# Designing a minibinder for a Sphingomonas RNA polymerase alpha C-terminal domain protein

The target is an RNA polymerase alpha subunit C-terminal domain-containing protein from Sphingomonas.

Target sequence: MLNVEEARALRASGCTYRQIRRQLGLTTGQLGHVRRTLSREKAGGTRLLRTTPNATDRDLPVSRSVLPSGLRRQLTSSGYKTLGDLADRLSDPDLPGLQAMPGIGPHKAALVKRLLDHYGLLPGTDDLQGAIEALFPDFAEPRD

Starting binder: SPAAEFRRKSIIAFRIVLRWARQAPPSEIGRGIRIFDSLSDYVRENAPDPDDPEVQRARREAREALRRAAA

Computed backbone of the complex, before any changes:
């Protein structure tokens, strides 16, 4: 997952996969995995827009995302078919967080949050201190 | 009334912490806990009714969300 996220950023900046392999120190197998994963994500988005021209990033399928295959299967079998479904889960104050789901620990929850953040779908990531200060102007931020 | 407004703002503030804890990157949870602790002290020190059950429920839910995020 980390190598895929770094590779995606390098692709966006114009790097070739050969440059990415060299810069990230990937083995041939690791590069192959990264390339297949990013290609699957891109193809999923292209297919979505071809079949549903007014689609947004909320409509992107979890099954074609950069998430690990086990996590993708678990989320889809639990009813989270799109990135929007995941974002809605995280927005709902009445539902427990992702770690309440069986087999989803801190690492897997972080992967989902990073994916949503990449697409601008991570709800409520604004400054926590600032949001509280808007309610209570005299509330001071604690120092480290 | 001023008392009712403070109570409402307290509930909203703790619900903001709850929502933030569900979404925050793991590296930010420690800072979030410190902000929550400071908010809890602030509300307790300034509340017309520090034992208001709805404020306390919102506080406990926010604390639990932070605990889960830190685990």
């Amino acid at each position: 997952m980390l190598n895929v996220e770094e590779a995606r950023a390098l692709r966006a900046s114009g790097c070739t996969y050969r440059q990415i392999r060299r810069q990230l120190g990937l083995t041939t197998g690791q590069l192959g995995h990264v390339r297949r994963t990013l290609s699957r994500e891109k193809a999923g988005g292209t297919r979505l827009l071809r079949t549903t021209p007014n689609a947004t990033d909320r409509d992107l399928p979890v099954s074609r995302s950069v998430l690990p295959s086990g996590l993708r299967r678990q989320l889809t079998s639990s009813g989270y078919k799109t990135l929007g479904d995941l974002a809605d889960r995280l927005s709902d104050p009445d539902l427990p967080g992702l770690q309440a789901m069986p087999g989803i620990g801190p690492h897997k929850a972080a992967l989902v949050k990073r994916l949503l953040d990449h697409y601008g779908l991570l709800p409520g990531t604004d400054d926590l201190q600032g949001a509280i200060e808007a309610l209570f102007p005299d509330f001071a931020e604690p120092r480290d | 009334s001023p008392a009712a407004e403070f109570r409402r703002k307290s509930i909203i503030a703790f619900r903001i912490v709850l929502r933030w804890a569900r979404q925050a990157p793991p590296s930010e949870i420690g800072r979030g806990i410190r902000i929550f602790d400071s908010l809890s002290d602030y509300v307790r020190e300034n509340a017309p009714d520090p034992d208001d059950p709805e404020v306390q429920r919102a506080r406990r839910e926010a604390r639990e969300a932070l605990r889960r995020a830190a685990a």

Every structure here is a computer prediction, and every outcome is calculated from its interface rather than measured.

## The faces of helices 1 and 2

The first mutant combines R22F, I35Q, S38N and R68D, and its predicted affinity is lower than that of its parent, the starting design. The binder shifts on the target, whose residues are all those numbered above 71 here. On helix 2, I35 lies against the target's L128, F139 and P142. Q35 keeps L128 and hydrogen-bonds to Q129 but gives up F139 and P142, perhaps a poor trade of hydrophobic contact for polar. N38 keeps the serine's partners, F22 reaches L90, A109 and K113, and D68 only grazes the target. The parent stays.

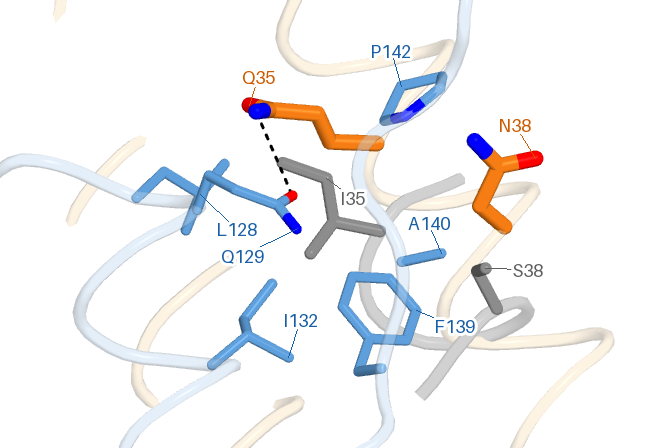
I35Q and S38N near the target's L128, Q129, F139 and P142, with old side chains gray, new ones orange and target residues blue. Only one of the repeated predictions is pictured each time, with dashes for its possible hydrogen bonds; the description keeps to bonds found in a majority of the models.

Together, W20H, R31K, S38G and V43I are predicted to be tolerated, with no clear gain. H20 rests on the target's L128 as the tryptophan does. K31 lacks the arginine's salt bridge to E141, and G38 nearly loses touch with F139 and P142, but I43 now meets F136. Gains and losses may cancel, and the parent is kept.

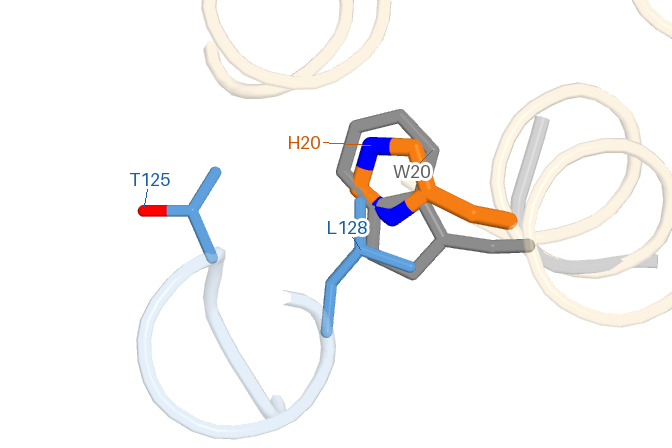
W20H beside the target's T125 and L128, with the old binder laid onto the new pose.

I12L alone leaves predicted affinity essentially unchanged. Both side chains lie against the target's L135 from helix 1, so either branching pattern seems to suit this hydrophobic contact. The change is not adopted.

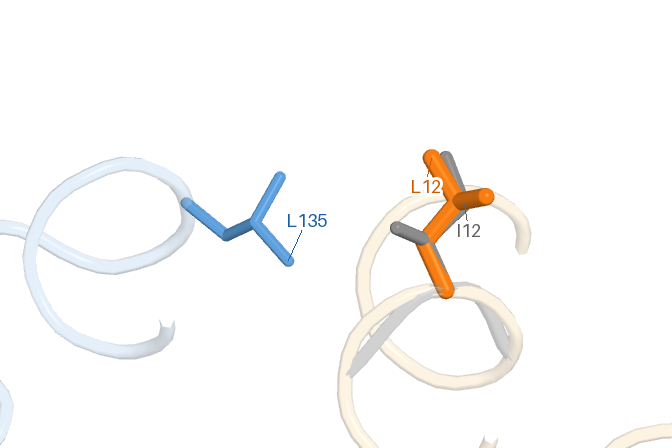
I12L beside the target's L135, with the old binder laid onto the new pose.

The mutant with K9M, W20I, G32L and A69T has lower predicted affinity and is set aside. It cannot be placed reliably on the target, so only the parent's contacts offer clues. There, K9 lies along the target's L135 and F136 and hydrogen-bonds to the L135 backbone. Methionine keeps a long nonpolar chain but has no amino group to donate a hydrogen bond. Shrinking W20 and enlarging G32, both near L128, could also contribute.

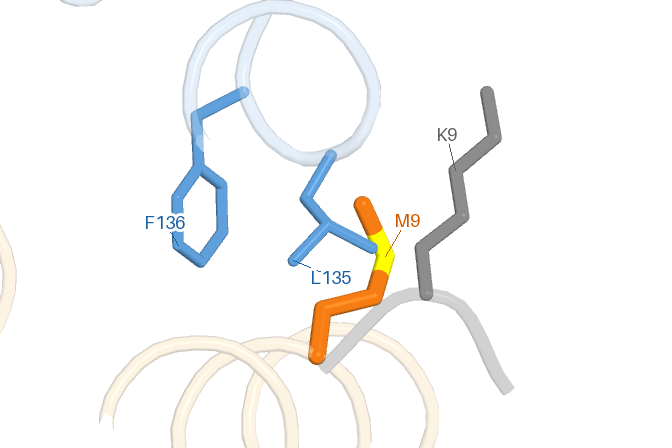
K9M beside the target's L135 and F136.

K9Q, A13E and A24L are predicted to be severely damaging as a set. Again the binding position is uncertain. Besides removing the lysine, this mutant puts a carboxylate where A13 skims the target's L135 and F136, and burying a charge against such nonpolar groups is usually costly. The parent remains.

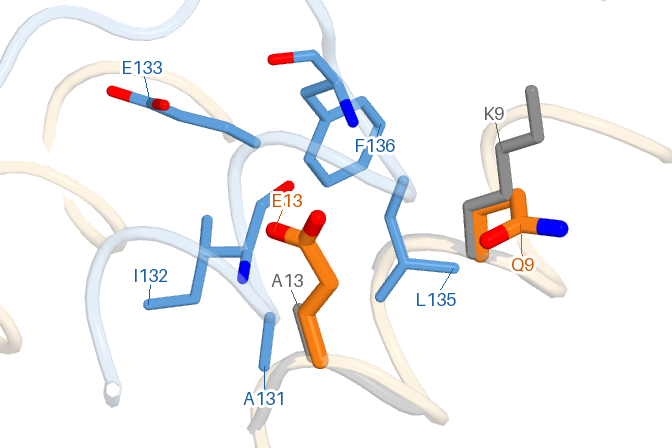
K9Q and A13E near the target's A131, I132, L135 and F136, with the mutant laid onto the parent's pose.

With A13L, W20F and A24G, predicted affinity is higher, and this mutant becomes the parent. L13 nestles among the target's A131, I132, L135 and F136, apparently filling hydrophobic space that alanine leaves empty. F20 keeps the tryptophan's L128 contact and adds G124 and T125. The binder shifts, and the loop between helices 1 and 2 engages: G24 lightly brushes the target, and P25 settles against D117 and L122. On helix 1, R19 gains a hydrogen bond to the L90 backbone. Although I16 loses A131 and I35 loses F139, the broader interface plausibly explains the gain, which cannot be assigned to any one change.

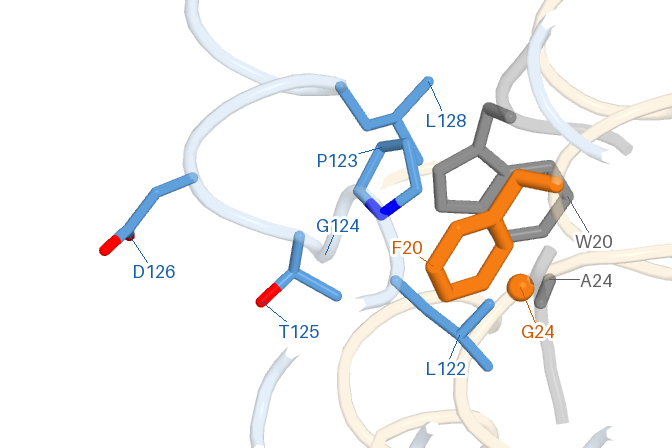
W20F and A24G beside the target's L122, P123, G124, T125 and L128.

## The loop and its flanking helices

Combining K9Y, R22F, P26E and E28L gives much lower predicted affinity. No dependable model of the complex emerges. In the parent, P26 sits against the target's D117, where a glutamate could be repelled. E28 hydrogen-bonds to T125, which a leucine side chain cannot do, and K9 is once more removed. The changes are dropped.

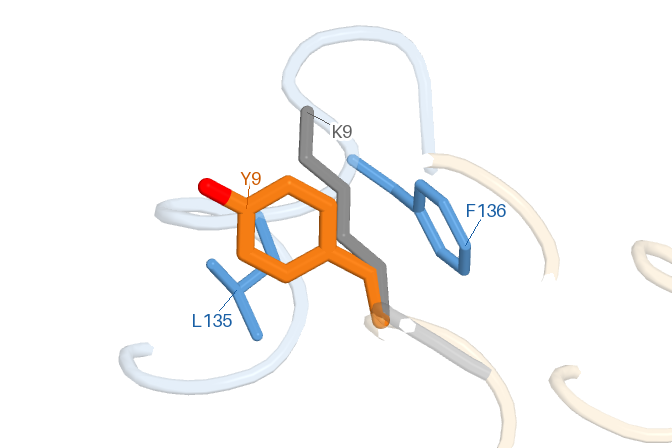
K9Y beside the target's L135 and F136, with the mutant laid onto the parent's pose.

A mutant carrying F20W, P25E, R31K and V43Y is predicted to be highly damaging and is also discarded. Its placement is unresolved. The parent's P25 fits against the target's D117, L122, P123 and G124, so glutamate would replace a rigid ring with a flexible acid next to another acid. Tryptophan may be too large at position 20 in the shifted pose, and lysine may not reproduce R31's bonds to T125, D126 and E141.

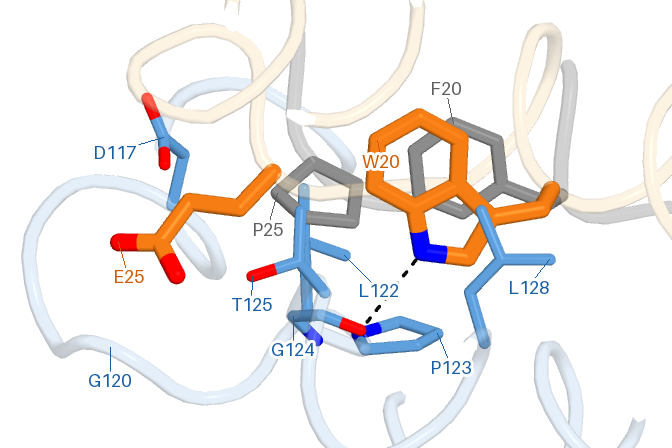
F20W and P25E near the target's D117, L122, P123, G124 and L128.

Predicted affinity falls with F6Y, V17A and S38T, so the parent stands. The changed residues keep their partners: Y6 meets the target's F136, T38 meets F139 and P142, and A17 remains at the fringe of L128. The losses appear elsewhere, in K9's hydrogen bond to L135, R31's salt bridge to D126 and I35's contact with L128. A subtle repositioning may be responsible.

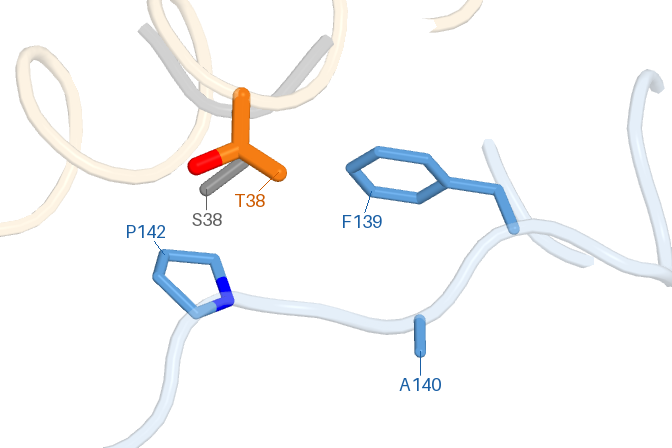
S38T beside the target's F139, A140 and P142.

For I12N, I35V and S38T, predicted affinity is far lower, and none is retained. With no trustworthy pose, the explanation is tentative. Asparagine puts a polar amide against the target's L135, where both isoleucine and leucine fit. Valine shortens a side chain that spans T125, L128 and P142 in the parent.

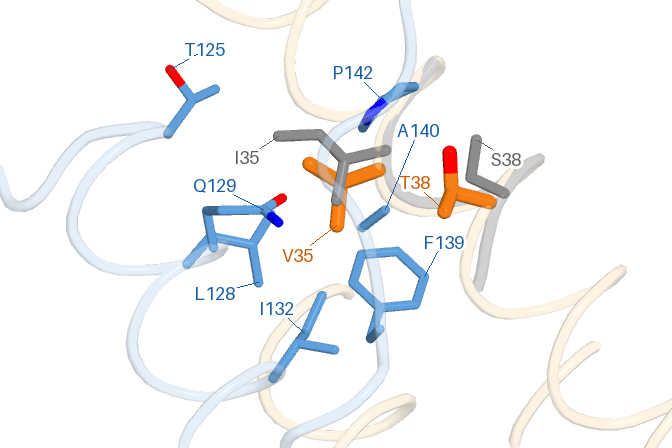
I35V and S38T near the target's T125, L128, F139 and P142, with the mutant laid onto the parent's pose.

The combination I16L, V17A, R22Q and R34L is predicted to be advantageous and supplies the next parent. L16 rests against the target's L128, which I16 only skims in the preceding parent. Q22 preserves a backbone hydrogen bond to K113 while removing a positive charge near that lysine. Nearby, P26 gains contact with K113, and R19 bonds to the L95 backbone. A17 remains peripheral, and L34 gives up the arginine's contact with D144. Closer packing and less repulsion may outweigh that loss.

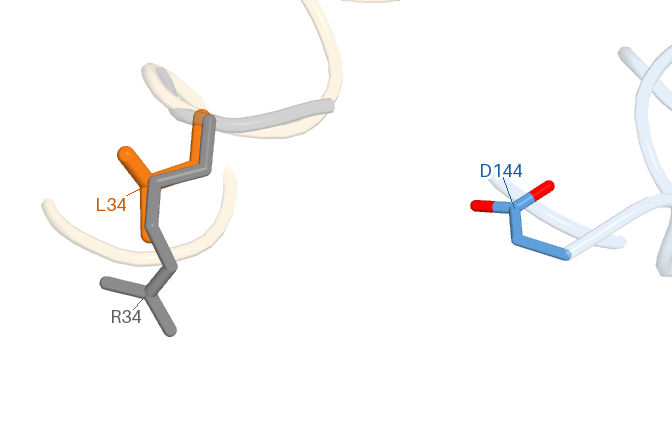
R34L near the target's D144.

## The loop along the target's K113 to T125

On its own, S27H lowers predicted affinity. S27 hydrogen-bonds to the target's D117 through both its backbone and its hydroxyl, whereas H27 makes no lasting contact. Its neighbours suffer too: P25 loses D117, while Q22 and P26 lose their contacts with K113. The small serine appears to pin the loop in place, and it stays.

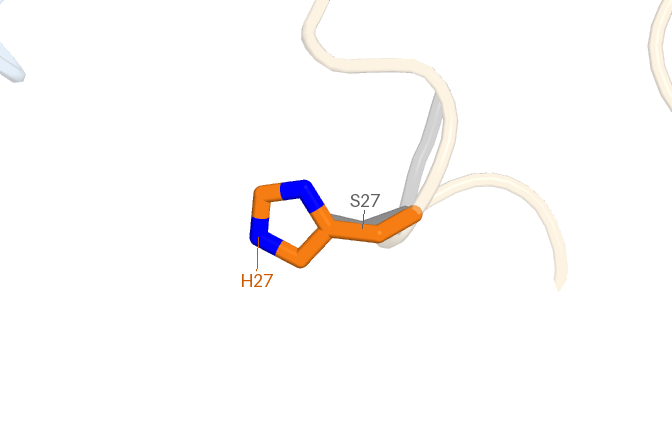
S27H, with the old binder laid onto the new pose and no target residue close enough to be drawn.

The single change E28Q raises predicted affinity and is carried into the parent. Like the glutamate, Q28 lies against the target's G124 and hydrogen-bonds to the backbone and side chain of T125. R31 actually loses its salt bridge to D126, so the contacts do not explain the gain. Possibly a neutral amide is easier to accommodate near the acidic D126.

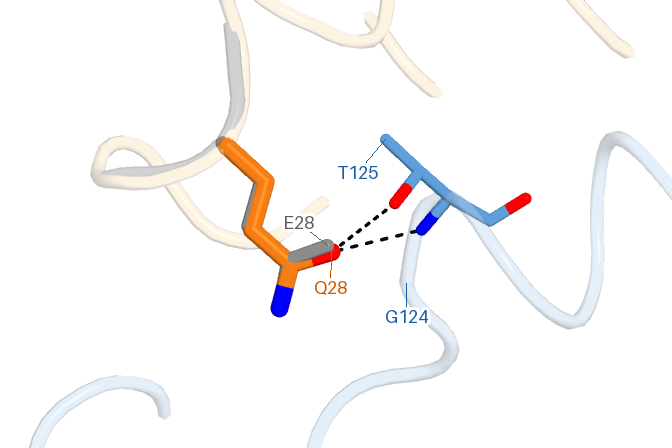
E28Q beside the target's G124 and T125.

Predicted affinity drops sharply for P25V, S27G, R31Q and E45K. V25 keeps the target's L122 and forms a backbone hydrogen bond with P123, but lacks the proline's contact with D117 and G124. G27 and P26 also lose D117, and L16 leaves L128. Q31 still meets T125, and position 45 stays off the interface. As with S27H, releasing the loop from D117 seems costly. The parent is unchanged.

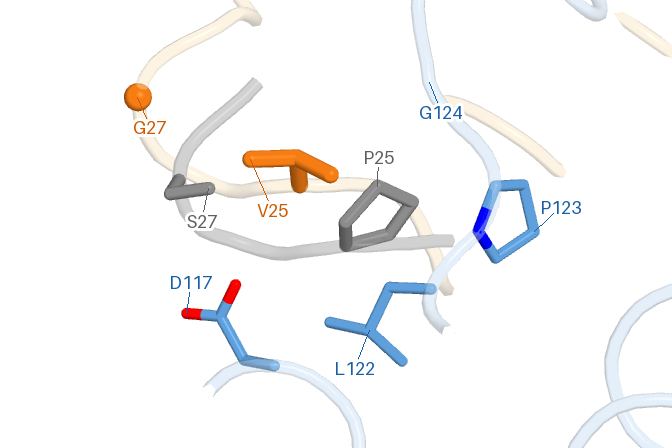
P25V and S27G near the target's D117, L122, P123 and G124.

K9I, P25I and P26W together are predicted to be very damaging and are not kept. The complex cannot be modelled with confidence. Isoleucine cannot supply K9's hydrogen bond, and replacing both prolines probably loosens a loop that fits the target from K113 to G124.

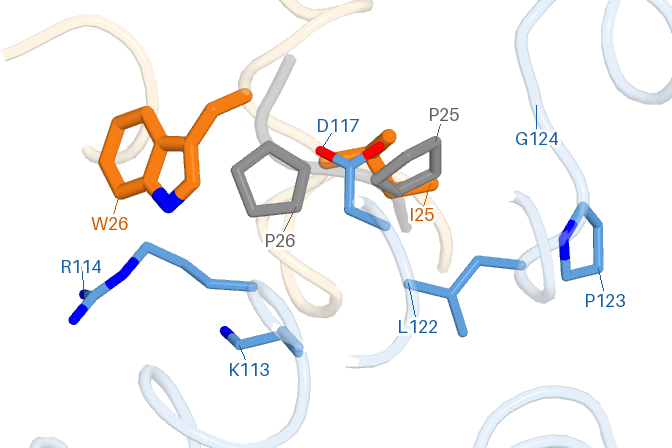
P25I and P26W near the target's K113, D117, L122 and G124, with the mutant laid onto the parent's pose.

The mutant bearing F6L, K9L, L16F and S27T has much lower predicted affinity, leaving the parent in place. Its pose is uncertain as well. It removes F6's aromatic ring from the target's F136, forfeits K9's hydrogen bond and adds bulk beside L128. Threonine retains a hydroxyl at position 27, but its extra methyl might crowd the loop. These effects cannot be separated.

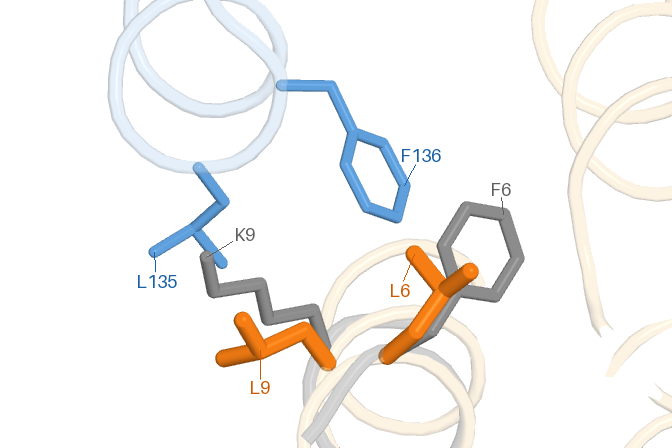
K9L and F6L beside the target's L135 and F136, with the mutant laid onto the parent's pose.

## What this target wants from a binder

The best design carries A13L, I16L, V17A, W20F, R22Q, A24G, E28Q and R34L. Its interface is modelled with confidence, and its predicted affinity is far higher than the starting design's.

Final binder: SPAAEFRRKSIILFRLALRFAQQGPPSQIGRGILIFDSLSDYVRENAPDPDDPEVQRARREAREALRRAAA

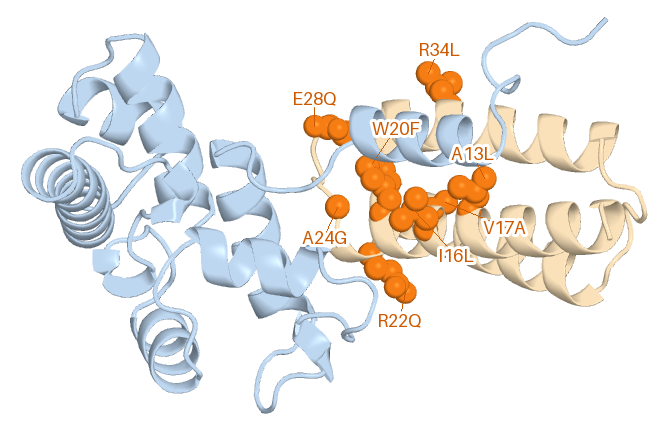
The final complex, with the target pale blue, the binder pale orange and side chains that differ from the start as orange spheres.

The predictions favor hydrophobic cover for the target's L128, I132, L135, F136 and F139. Helix 1 supplies F6, isoleucine or leucine at 12, L13, L16 and F20. Helix 2 supplies I35, L39 and Y42, which also hydrogen-bonds to the target's D138. At the edges, the binder's K9 bonds to the backbone of L135, and R19 to that of L90 and D92.

In the binder's loop, they favor prolines at 25 and 26, a small hydroxyl-bearing serine at 27 for the target's D117, and neutral glutamine at 28 for T125. Single changes directly support the last two choices.

The predictions argue against polar side chains at binder positions 12, 13 and 35, acids facing the target's D117, and replacing either loop proline or S27. Every mutant lacking K9 also loses a reliable pose, so the lysine looks worth keeping, although it is never changed alone.